The site on the RsbT co-antagonist protein RsbRB of Bacillales posed a problem of mixed chemistry. Hydrophobic side chains lay among charged residues and backbone groups across helices, strands and loops, so a binder had to cover nonpolar surface without leaving buried polar groups unpaired.

Target sequence: MHRNRELYSFLSDKATQLTEDWYATLNKNDQVGVYSSPDPRVIEKLKQQNHQFHLHFFKIFTLEECQFFDLLDDWIDDIGSDEEHLNTPIYFILREFFRTQNQYLDYIEQFVALHEGKYTQAEVNAWNRVVVKVFSEVMERFTQANHRYANKIMMDQQQTIVELSSPIISLKDHTALLPLIGNIDTARGMSLLESTLQQCAEKSVTRLFIDLSGVHAIDEVSAHQLSQLIESLHLIGIDTTLSGLQPDIAMKAVKLQLPFDKVTVKSTLAQAINTII

Starting 92-residue minibinder: SREEEIAELRRLARDAASPFNRQLARYALAARTGLFEVPEPSKDRAFDFRLRTIELLGSEIEPDSVENLRRMARFSGDRDRERIFEEALARR

This is the structural model for those sequences.
């Protein structure tokens, strides 16, 4: 009852006009989110996404409902993971889904008027009801997908914050361990320098083991920042030992010719701590 | 080009301007020629590091740092890993 090839063709022929009319009437005064972006590349991508949404949606008029909804999941996941949409408040996205729903209902009314007397009221009612049903499913699935991806990004950011704020591990006899885990970029290197010097001073550390076994890569700026940390530690009387330095990183560090003395390098933490006794 | 790399490391181990760079060249050379192995980085880096630290240094770690390590293990949200970590703490 809801399927009609002529309706599908009519609506599909309108897809470009739907997108252009939608964008022309879009509220561009949102202070955040994708709909107010002035970037031409974002605008073009947004219009393409809107246009593809129309083409996917209108397939409901050629498919059984279960077949259509089976195909929809991948599209929902793509939009729900899109960074521009993730940075857009969900209530703006729902606003635009409701605007698009009204566009479709208006075009169905226009199609019926152009084909006066050809279709029963039951057919027209079925078309309108399936439009509302599909938008209800799209909004629910999109909200669930958006929530899952936003939570995942939040959890990843919280993990990074925990790793960046890693305290030194205090050992007996004014000895401590600094674990470095993950990539060390310029911003992290500066925070690390300040935090490590402060913690060592607060705990009266005289010997620091810096374990690099969790470091996959270090760039030239970060290598100089690490050498600056080691020099600063020596200036305040703290002996340092590096452990777990990957051979590829050691080769890169040699080429940088870092300018300092009196740093011991051990292959593992276990070998480095053998000197504590 | 491995042979070229080793030859350059030998040169730097002898001739690099700073004692630190000579030490790094000797370290890299020893690793490249198989005198020792450096373990590959762990895929579960933070948890595995905390667990190994407890296993290696358990009685050497000051109480406040033990509690910080426990708190960080619980923050992970993985109940199996939390249990493994607490068992390691109990054994120290």
């Amino acid at each position: 009852m809801h399927r009609n090839r002529e309706l599908y063709s009519f609506l599909s022929d309108k897809a470009t006009q739907l997108t252009e009319d939608w964008y022309a009437t879009l509220n561009k005064n949102d202070q955040v989110g994708v709909y107010s972006s002035p970037d031409p590349r974002v605008i073009e991508k947004l219009k393409q996404q809107n246009h593809q949404f129309h083409l996917h949606f209108f397939k409901i008029f050629t498919l059984e409902e279960c077949q259509f909804f089976d195909l929809l999941d991948d599209w929902i996941d793509d939009i729900g993971s899109d960074e521009e949409h993730l940075n857009t408040p969900i209530y703006f996205i729902l606003r635009e889904f409701f605007r698009t729903q009204n566009q479709y209902l208006d075009y169905i009314e226009q199609f019926v008027a152009l084909h006066e007397g050809k279709y029963t009221q039951a057919e027209v009612n079925a078309w309108n009801r399936v439009v509302v049903k599909v938008f209800s499913e799209v909004m629910e699935r999109f909200t669930q997908a958006n929530h899952r991806y936003a939570n995942k990004i939040m959890m990843d950011q919280q993990q990074t914050i925990v790793e960046l704020s890693s305290p030194i591990i205090s050992l007996k006899d004014h000895t401590a361990l600094l674990p470095l885990i993950g990539n060390i970029d310029t911003a992290r290197g500066m925070s690390l320098l300040e935090s490590t010097l402060q913690q060592c001073a607060e705990k009266s550390v005289t010997r620091l083991f810096i374990d690099l076994s969790g470091v996959h890569a270090i760039d030239e700026v970060s290598a100089h920042q690490l050498s600056q940390l080691i020099e600063s530690l020596h200036l305040i009387g703290i002996d340092t030992t590096l452990s777990g330095l990957q051979p590829d990183i050691a080769m890169k560090a040699v080429k940088l010719q870092l300018p300092f003395d009196k740093v011991t390098v051990k292959s593992t933490l276990a070998q480095a701590i053998n000197t504590i006794i | 080009s491995r042979e070229e790399e080793i030859a350059e490391l030998r040169r730097l181990a002898r001739d690099a301007a700073s004692p630190f760079n000579r030490q790094l060249a000797r370290y890299a050379l020893a690793a490249r020629t198989g005198l020792f192995e450096v373990p590959e980085p762990s895929k579960d880096r933070a948890f595995d590091f905390r667990l190994r630290t407890i296993e290696l240094l358990g009685s050497e770690i000051e109480p406040d740092s033990v509690e910080n390590l426990r708190r960080m293990a619980r923050f992970s949200g993985d109940r199996d890993r939390e249990r493994i970590f607490e068992e390691a703490l109990a054994r120290r």

All structures and changes in binding described here were computed, and none was tested by experiment. Each trial introduced mutations into the incumbent, the best binder up to that point.

## Trial 1: Y27R and E37R

Binder Y27, in helix 2, hydrogen-bonded to the backbone of target L245 and packed against L245, A250, V265 and S267; binder loop residue E37 had no steady partner. Predicted affinity decreased sharply, and the starting design was kept. The variant could not be placed reliably, possibly because arginine brought charge into a largely nonpolar site.

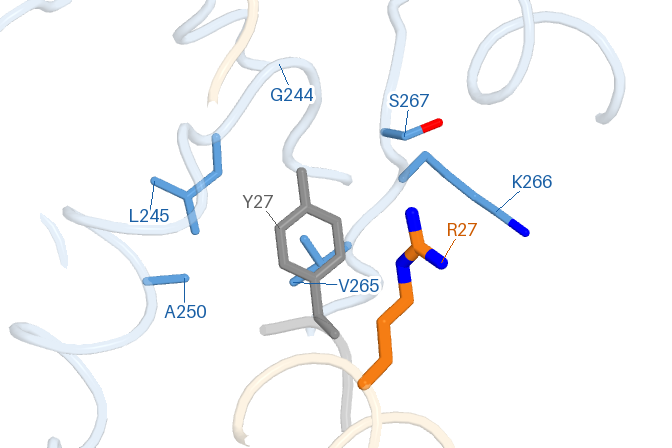
Y27R is overlaid on the earlier pose near target L245, A250, V265 and S267, with the old side chain gray, the new one orange and target residues blue. These views use one predicted model apiece and draw its polar contacts as dashes; some don't hold up in repeat predictions, and the text doesn't count them.

## Trial 2: E5I and P19I

In binder helix 1, E5 lay against target M251, whereas P19 in helix 2 made no persistent contact. The pair decreased predicted affinity and was dropped. No dependable pose emerged, and the earlier contacts did not explain the loss.

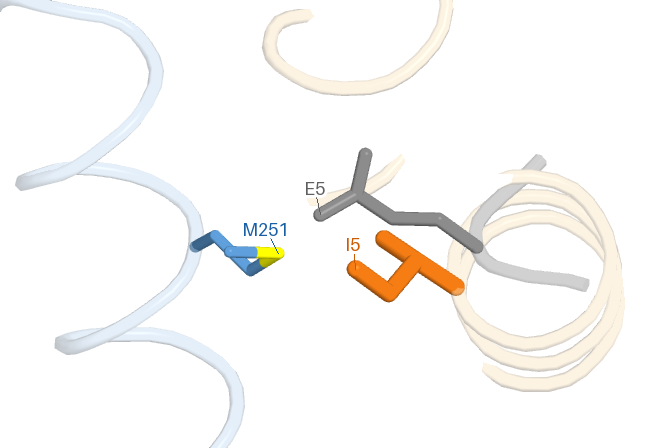
E5I is shown beside target M251.

## Trial 3: R50Y and F75Q

Binder R50, in helix 3, lacked a steady partner, and F75, in helix 4, touched target V162. Predicted affinity increased greatly, making this variant the incumbent.

Y50 packed against target V162, P167, P179 and I181, while Q75 made no stable contact. In the binder loop, the S42 backbone gained a hydrogen bond to target H216, and R45 left target G214 and H216 to form a salt bridge with D156 and a hydrogen bond to its backbone. Covering a hydrophobic patch with an aromatic ring plausibly helped, although neither mutation was tested alone.

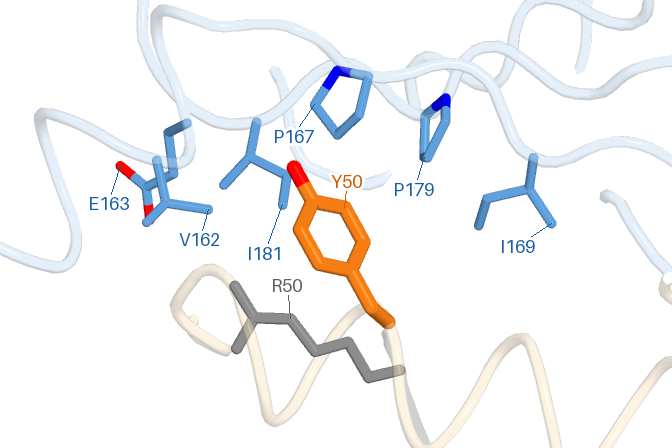
R50Y is shown among target V162, P167, P179 and I181.

## Trial 4: F49Q and N68Y

Binder F49, in helix 3, rested on target P179, I181 and G214; N68, in helix 4, grazed target P167. A decrease in predicted affinity left the incumbent in place. The binder shifted, with Q49 against target L269 and Y68 against target V162, P167 and P179. Despite new contacts from binder K43 and Y50, the loop's bonds to target H216 and D156 disappeared. Removing the phenyl ring may have loosened a hydrophobic anchor.

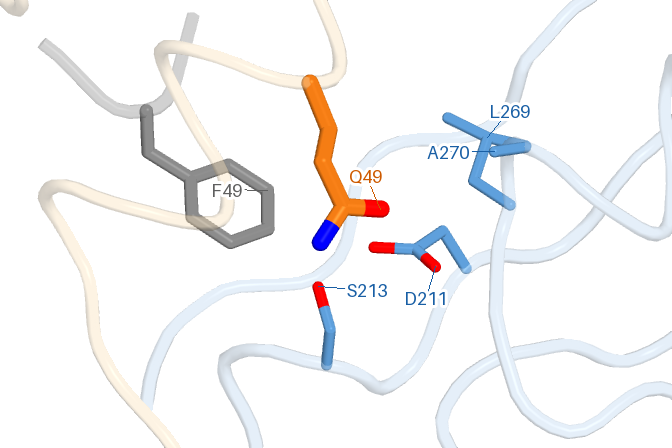
F49Q is shown near target D211, S213 and L269, with the old binder overlaid on the new pose.

## Trial 5: S42N and Y50I

The backbone of binder loop residue S42 hydrogen-bonded to target S213 and H216, and Y50 covered the patch around target P167 and P179. Predicted affinity decreased steeply, and both mutations were discarded. Modeling gave no convincing complex. Isoleucine, though hydrophobic, perhaps lacked the reach of tyrosine, but S42N could also have disturbed the loop.

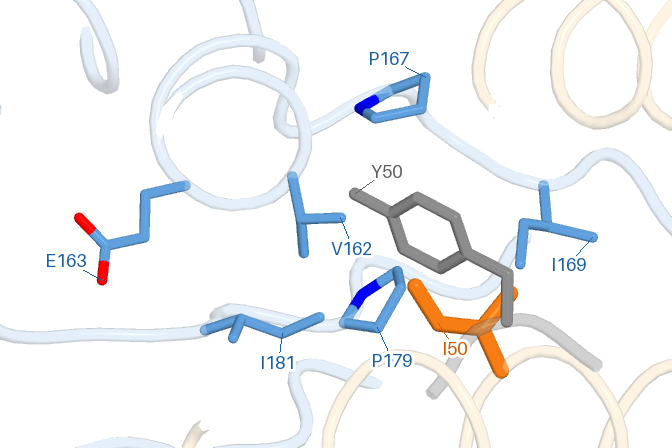
Y50I is shown with target V162, P167, P179 and I181.

## Trial 6: F20Y and Y27D

In binder helix 2, F20 contacted target F260, V263 and V265, and Y27 bonded to the target L245 backbone. The variant was rejected after a large decrease in predicted affinity. Its pose was uncertain. Aspartate probably could replace neither the packing nor the donor hydroxyl of Y27, and the enlarged side chain at position 20 may have added a cost.

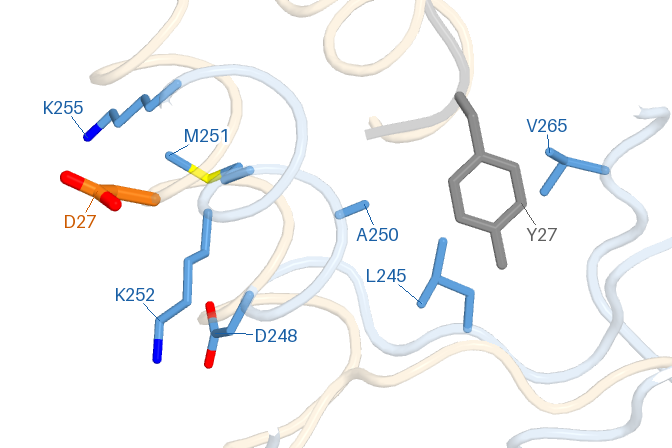
Y27D is overlaid on the earlier pose near target L245, D248, A250 and V265.

## Trial 7: F20W and S65I

Binder F20 occupied the surface around target F260. S65, in helix 4, touched target I169 and hydrogen-bonded to the S170 backbone. Predicted affinity decreased markedly, so the incumbent stood. No reliable pose was found; tryptophan may have been too bulky, and isoleucine lacked serine's hydrogen-bonding hydroxyl.

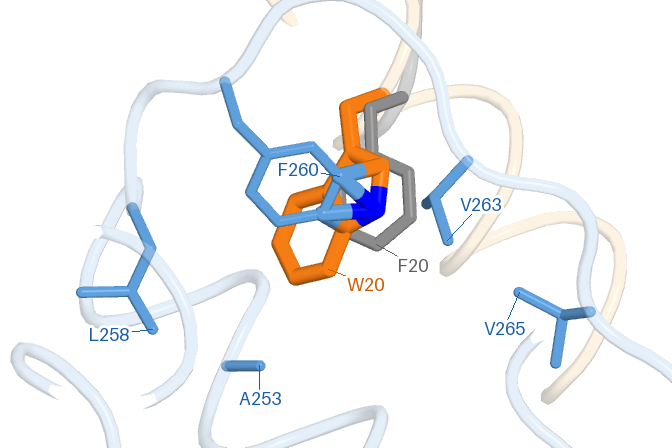
F20W is shown beside target F260, V263 and V265.

## Trial 8: L24F and E40T

Binder L24, in helix 2, sat against target A250, A253 and V254, while loop residue E40 brushed target Q246. The mutations greatly decreased predicted affinity and were not retained. F24 contacted target L245, A253 and V265, and T40 still only brushed Q246. The binder moved and lost its loop bonds to target H216 and D156, suggesting that the larger ring did not fit the previous arrangement.

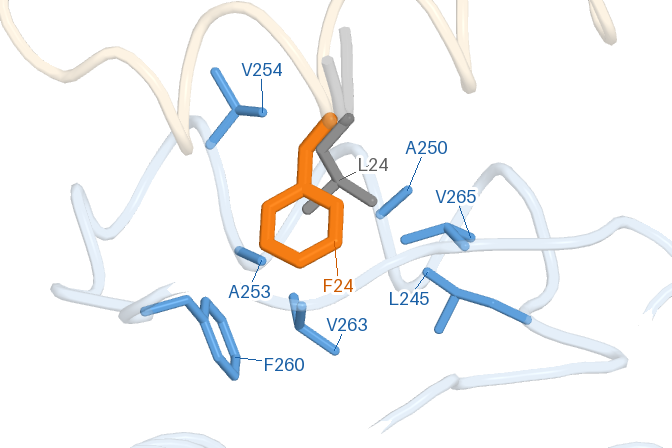
L24F is shown among target L245, A250, A253, V254 and V265.

## Trial 9: Y27F and F49Y

These mutations removed a hydroxyl from binder Y27, which bonded to target L245, and added one to binder F49, which lay on target P179, I181 and G214. Predicted affinity decreased substantially, and the incumbent remained. The complex was poorly defined. A lost hydrogen bond, a hydroxyl forced against nonpolar surface, or both could have been responsible.

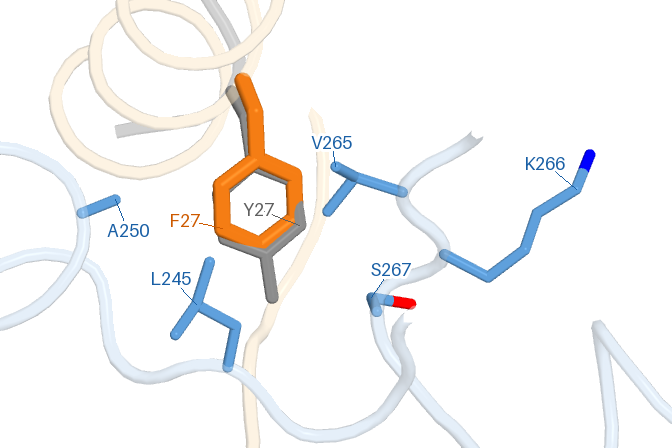
Y27F is shown with target L245, A250, V265 and S267.

## Trial 10: R32P and F47L

Binder R32, in helix 2, formed a salt bridge with target D248. F47, in helix 3, touched target V162 and bonded through its backbone to Q159. A large decrease in predicted affinity ruled out the pair. No trustworthy pose resulted. Proline removed the charge and probably distorted the helix, although leucine may also have packed less well.

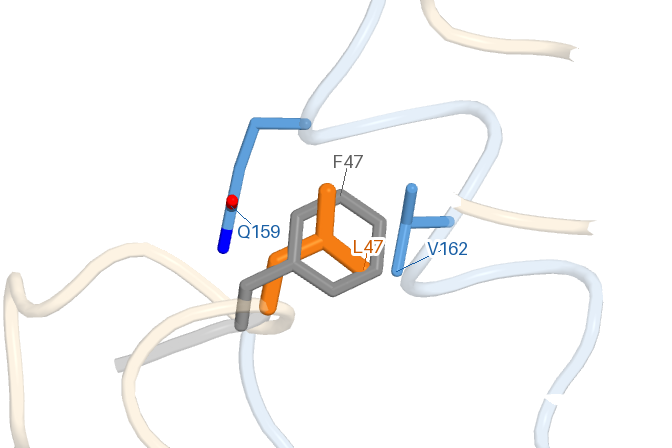
F47L is shown beside target Q159 and V162.

## Trial 11: N21I and E60R

Binder N21, in helix 2, contacted target Q257; loop residue E60 shared a backbone hydrogen bond with target K172 and touched I277. Predicted affinity decreased strongly, and neither mutation was kept. The binder's placement was unresolved. Arginine might have been repelled by target K172, and β-branched isoleucine might have suited its polar, helical setting poorly.

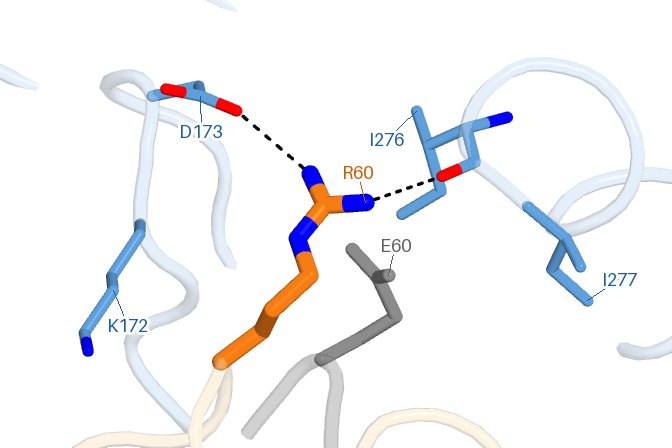
E60R is shown near target K172, D173 and I277.

## Trial 12: N21V and L56M

Binder N21 adjoined target Q257, and L56, in helix 3, packed against target L269 and A270. The incumbent was retained because predicted affinity decreased sharply. V21 still touched Q257, but M56 had no steady contact, and the displaced binder lost its loop bonds to target H216 and D156. Loss of leucine packing was a plausible cause, as was β-branching at position 21.

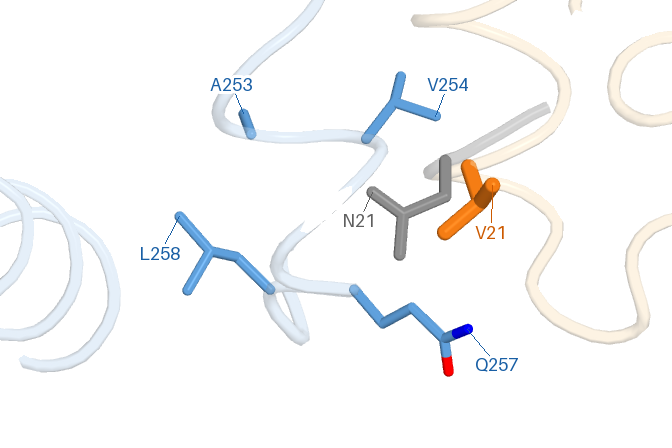
N21V is shown with target V254, Q257 and L258.

## Trial 13: R32H and P39H

Binder R32 paired with target D248, and the backbone of loop residue P39 hydrogen-bonded to target Q246. Predicted affinity decreased by a wide margin, and the variant was set aside. It had no well-defined pose. A mostly neutral histidine would probably have weakened the salt bridge, while replacing proline may have loosened the loop.

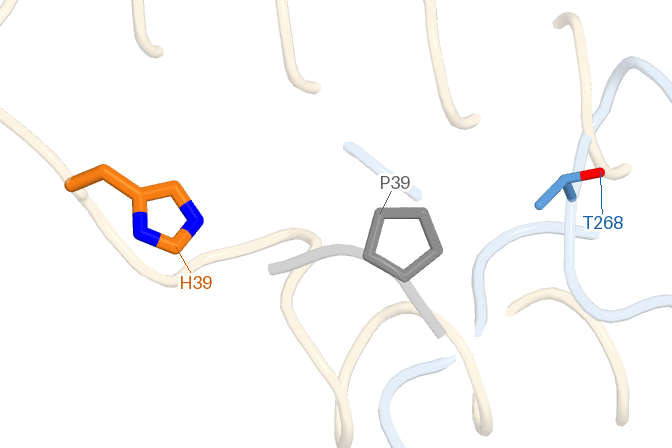
P39H is overlaid on the earlier pose beside target T268.

## Trial 14: P41D and S59L

Both binder positions lay in loops, P41 against target H216 and Q246, and S59 in marginal contact with target K172. The pair was dropped after a steep decrease in predicted affinity. Modeling did not settle on a complex. Aspartate may have sacrificed proline's packing and rigidity, though its effect was not separated from that of S59L.

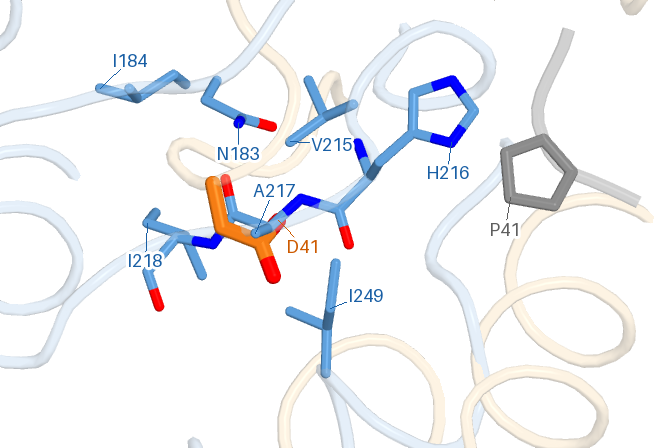
P41D is overlaid on the earlier pose near target V215, H216 and A217.

## Trial 15: F20T and E60N

Binder F20 packed against target F260, V263 and V265, while E60 bonded to the target K172 backbone and touched I277. Predicted affinity increased, and the variant became the incumbent.

T20 kept contact with target F260 and V263 and added hydrogen bonds to D261 and the K262 backbone. N60 preserved the backbone bond but no longer touched target I277. Binder L24 exchanged target A250 for F260, and binder L56 gained target I273. A small hydroxyl-bearing residue probably suited this partly polar edge better than an aromatic ring, although E60N may have contributed.

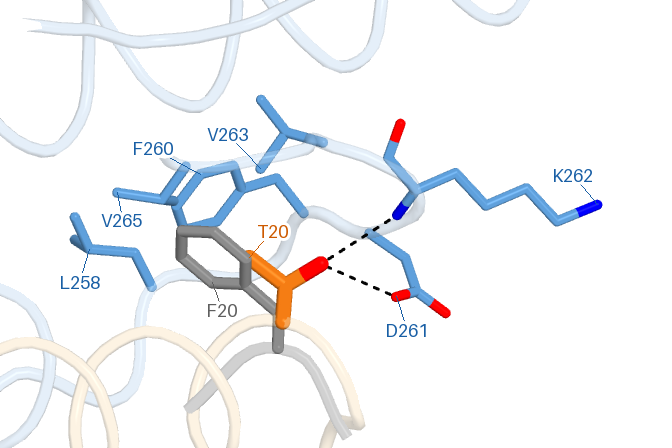
F20T is shown among target F260, D261, K262 and V263.

## Trial 16: A16E and N68Y

Binder loop residue A16 had no consistent partner, and N68 only skimmed target P167. Predicted affinity decreased greatly, leaving the incumbent unchanged. No reliable pose was obtained, and the sparse contacts offered little explanation. N68Y had now accompanied two losses, but was never isolated.

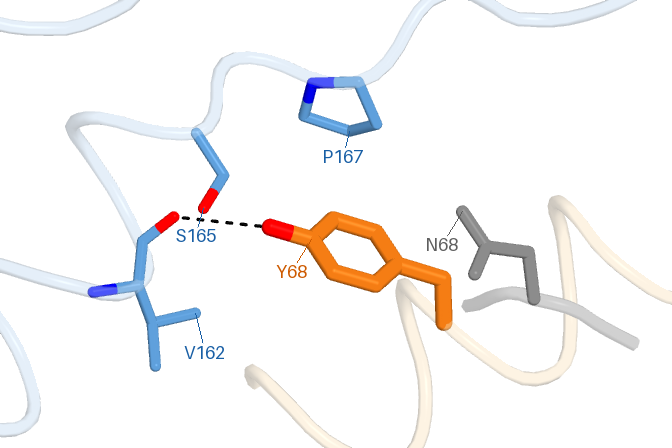
N68Y is shown near target V162, S165 and P167.

## Trial 17: Q23M and F49Q

Binder Q23, in helix 2, hydrogen-bonded to the backbone of target V263 and V265, and F49 covered target P179, I181 and G214. The decrease in predicted affinity was large, and the incumbent was kept. M23 retained only packing against target V265, while Q49 bonded to target D211 and S213 and touched L269. In the shifted pose, binder T20 lost hydrogen bonds to target D261 and K262. The new polar contacts apparently did not compensate for losing the amide at position 23 and the ring at 49.

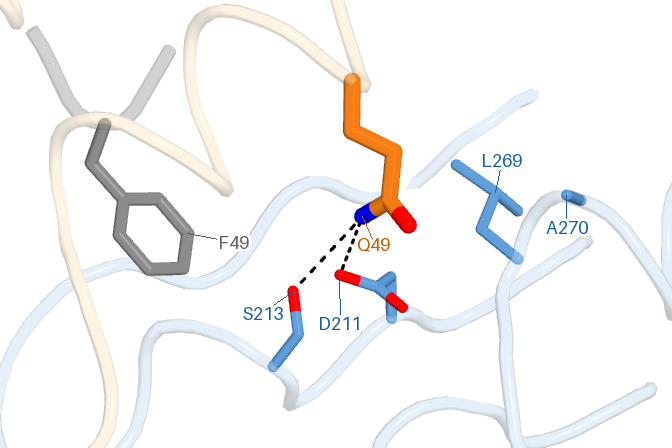
F49Q is shown with target D211, S213 and L269, with the old binder superimposed on the new pose.

## Final design and target preferences

The best design carried R50Y and F75Q from trial 3 and F20T and E60N from trial 15. Its complex was confidently modeled, and its predicted affinity was far above that of the start.

Final sequence: SREEEIAELRRLARDAASPTNRQLARYALAARTGLFEVPEPSKDRAFDFYLRTIELLGSNIEPDSVENLRRMARQSGDRDRERIFEEALARR

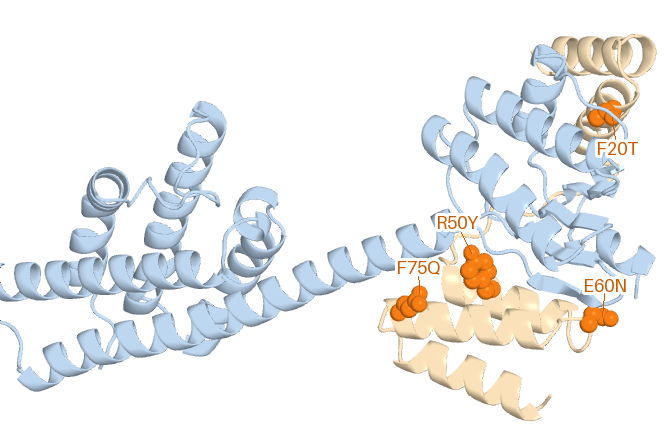
The final complex is shown with the target pale blue, the binder pale orange and side chains differing from the start as orange spheres.

Because mutations came in pairs, preferences at single positions remained inferences. The predictions favored aromatic binder residues F49 and Y50 over the hydrophobic patch around target P179 and I181, with leucines at binder positions 24 and 56. Where the target offered backbone groups, they favored hydrogen-bonding side chains: a small threonine at binder position 20, glutamine at 23, tyrosine at 27 and serine at 65. They also favored keeping binder R32 opposite target D248, along with the binder's loop prolines 39 and 41.

Changes to avoid in the binder, on the same predictions, were larger rings at 20 or 24, β-branched hydrophobic residues at 21, charge or hydroxyl loss at 27, added polarity at 49, arginine at 60 and tyrosine at 68.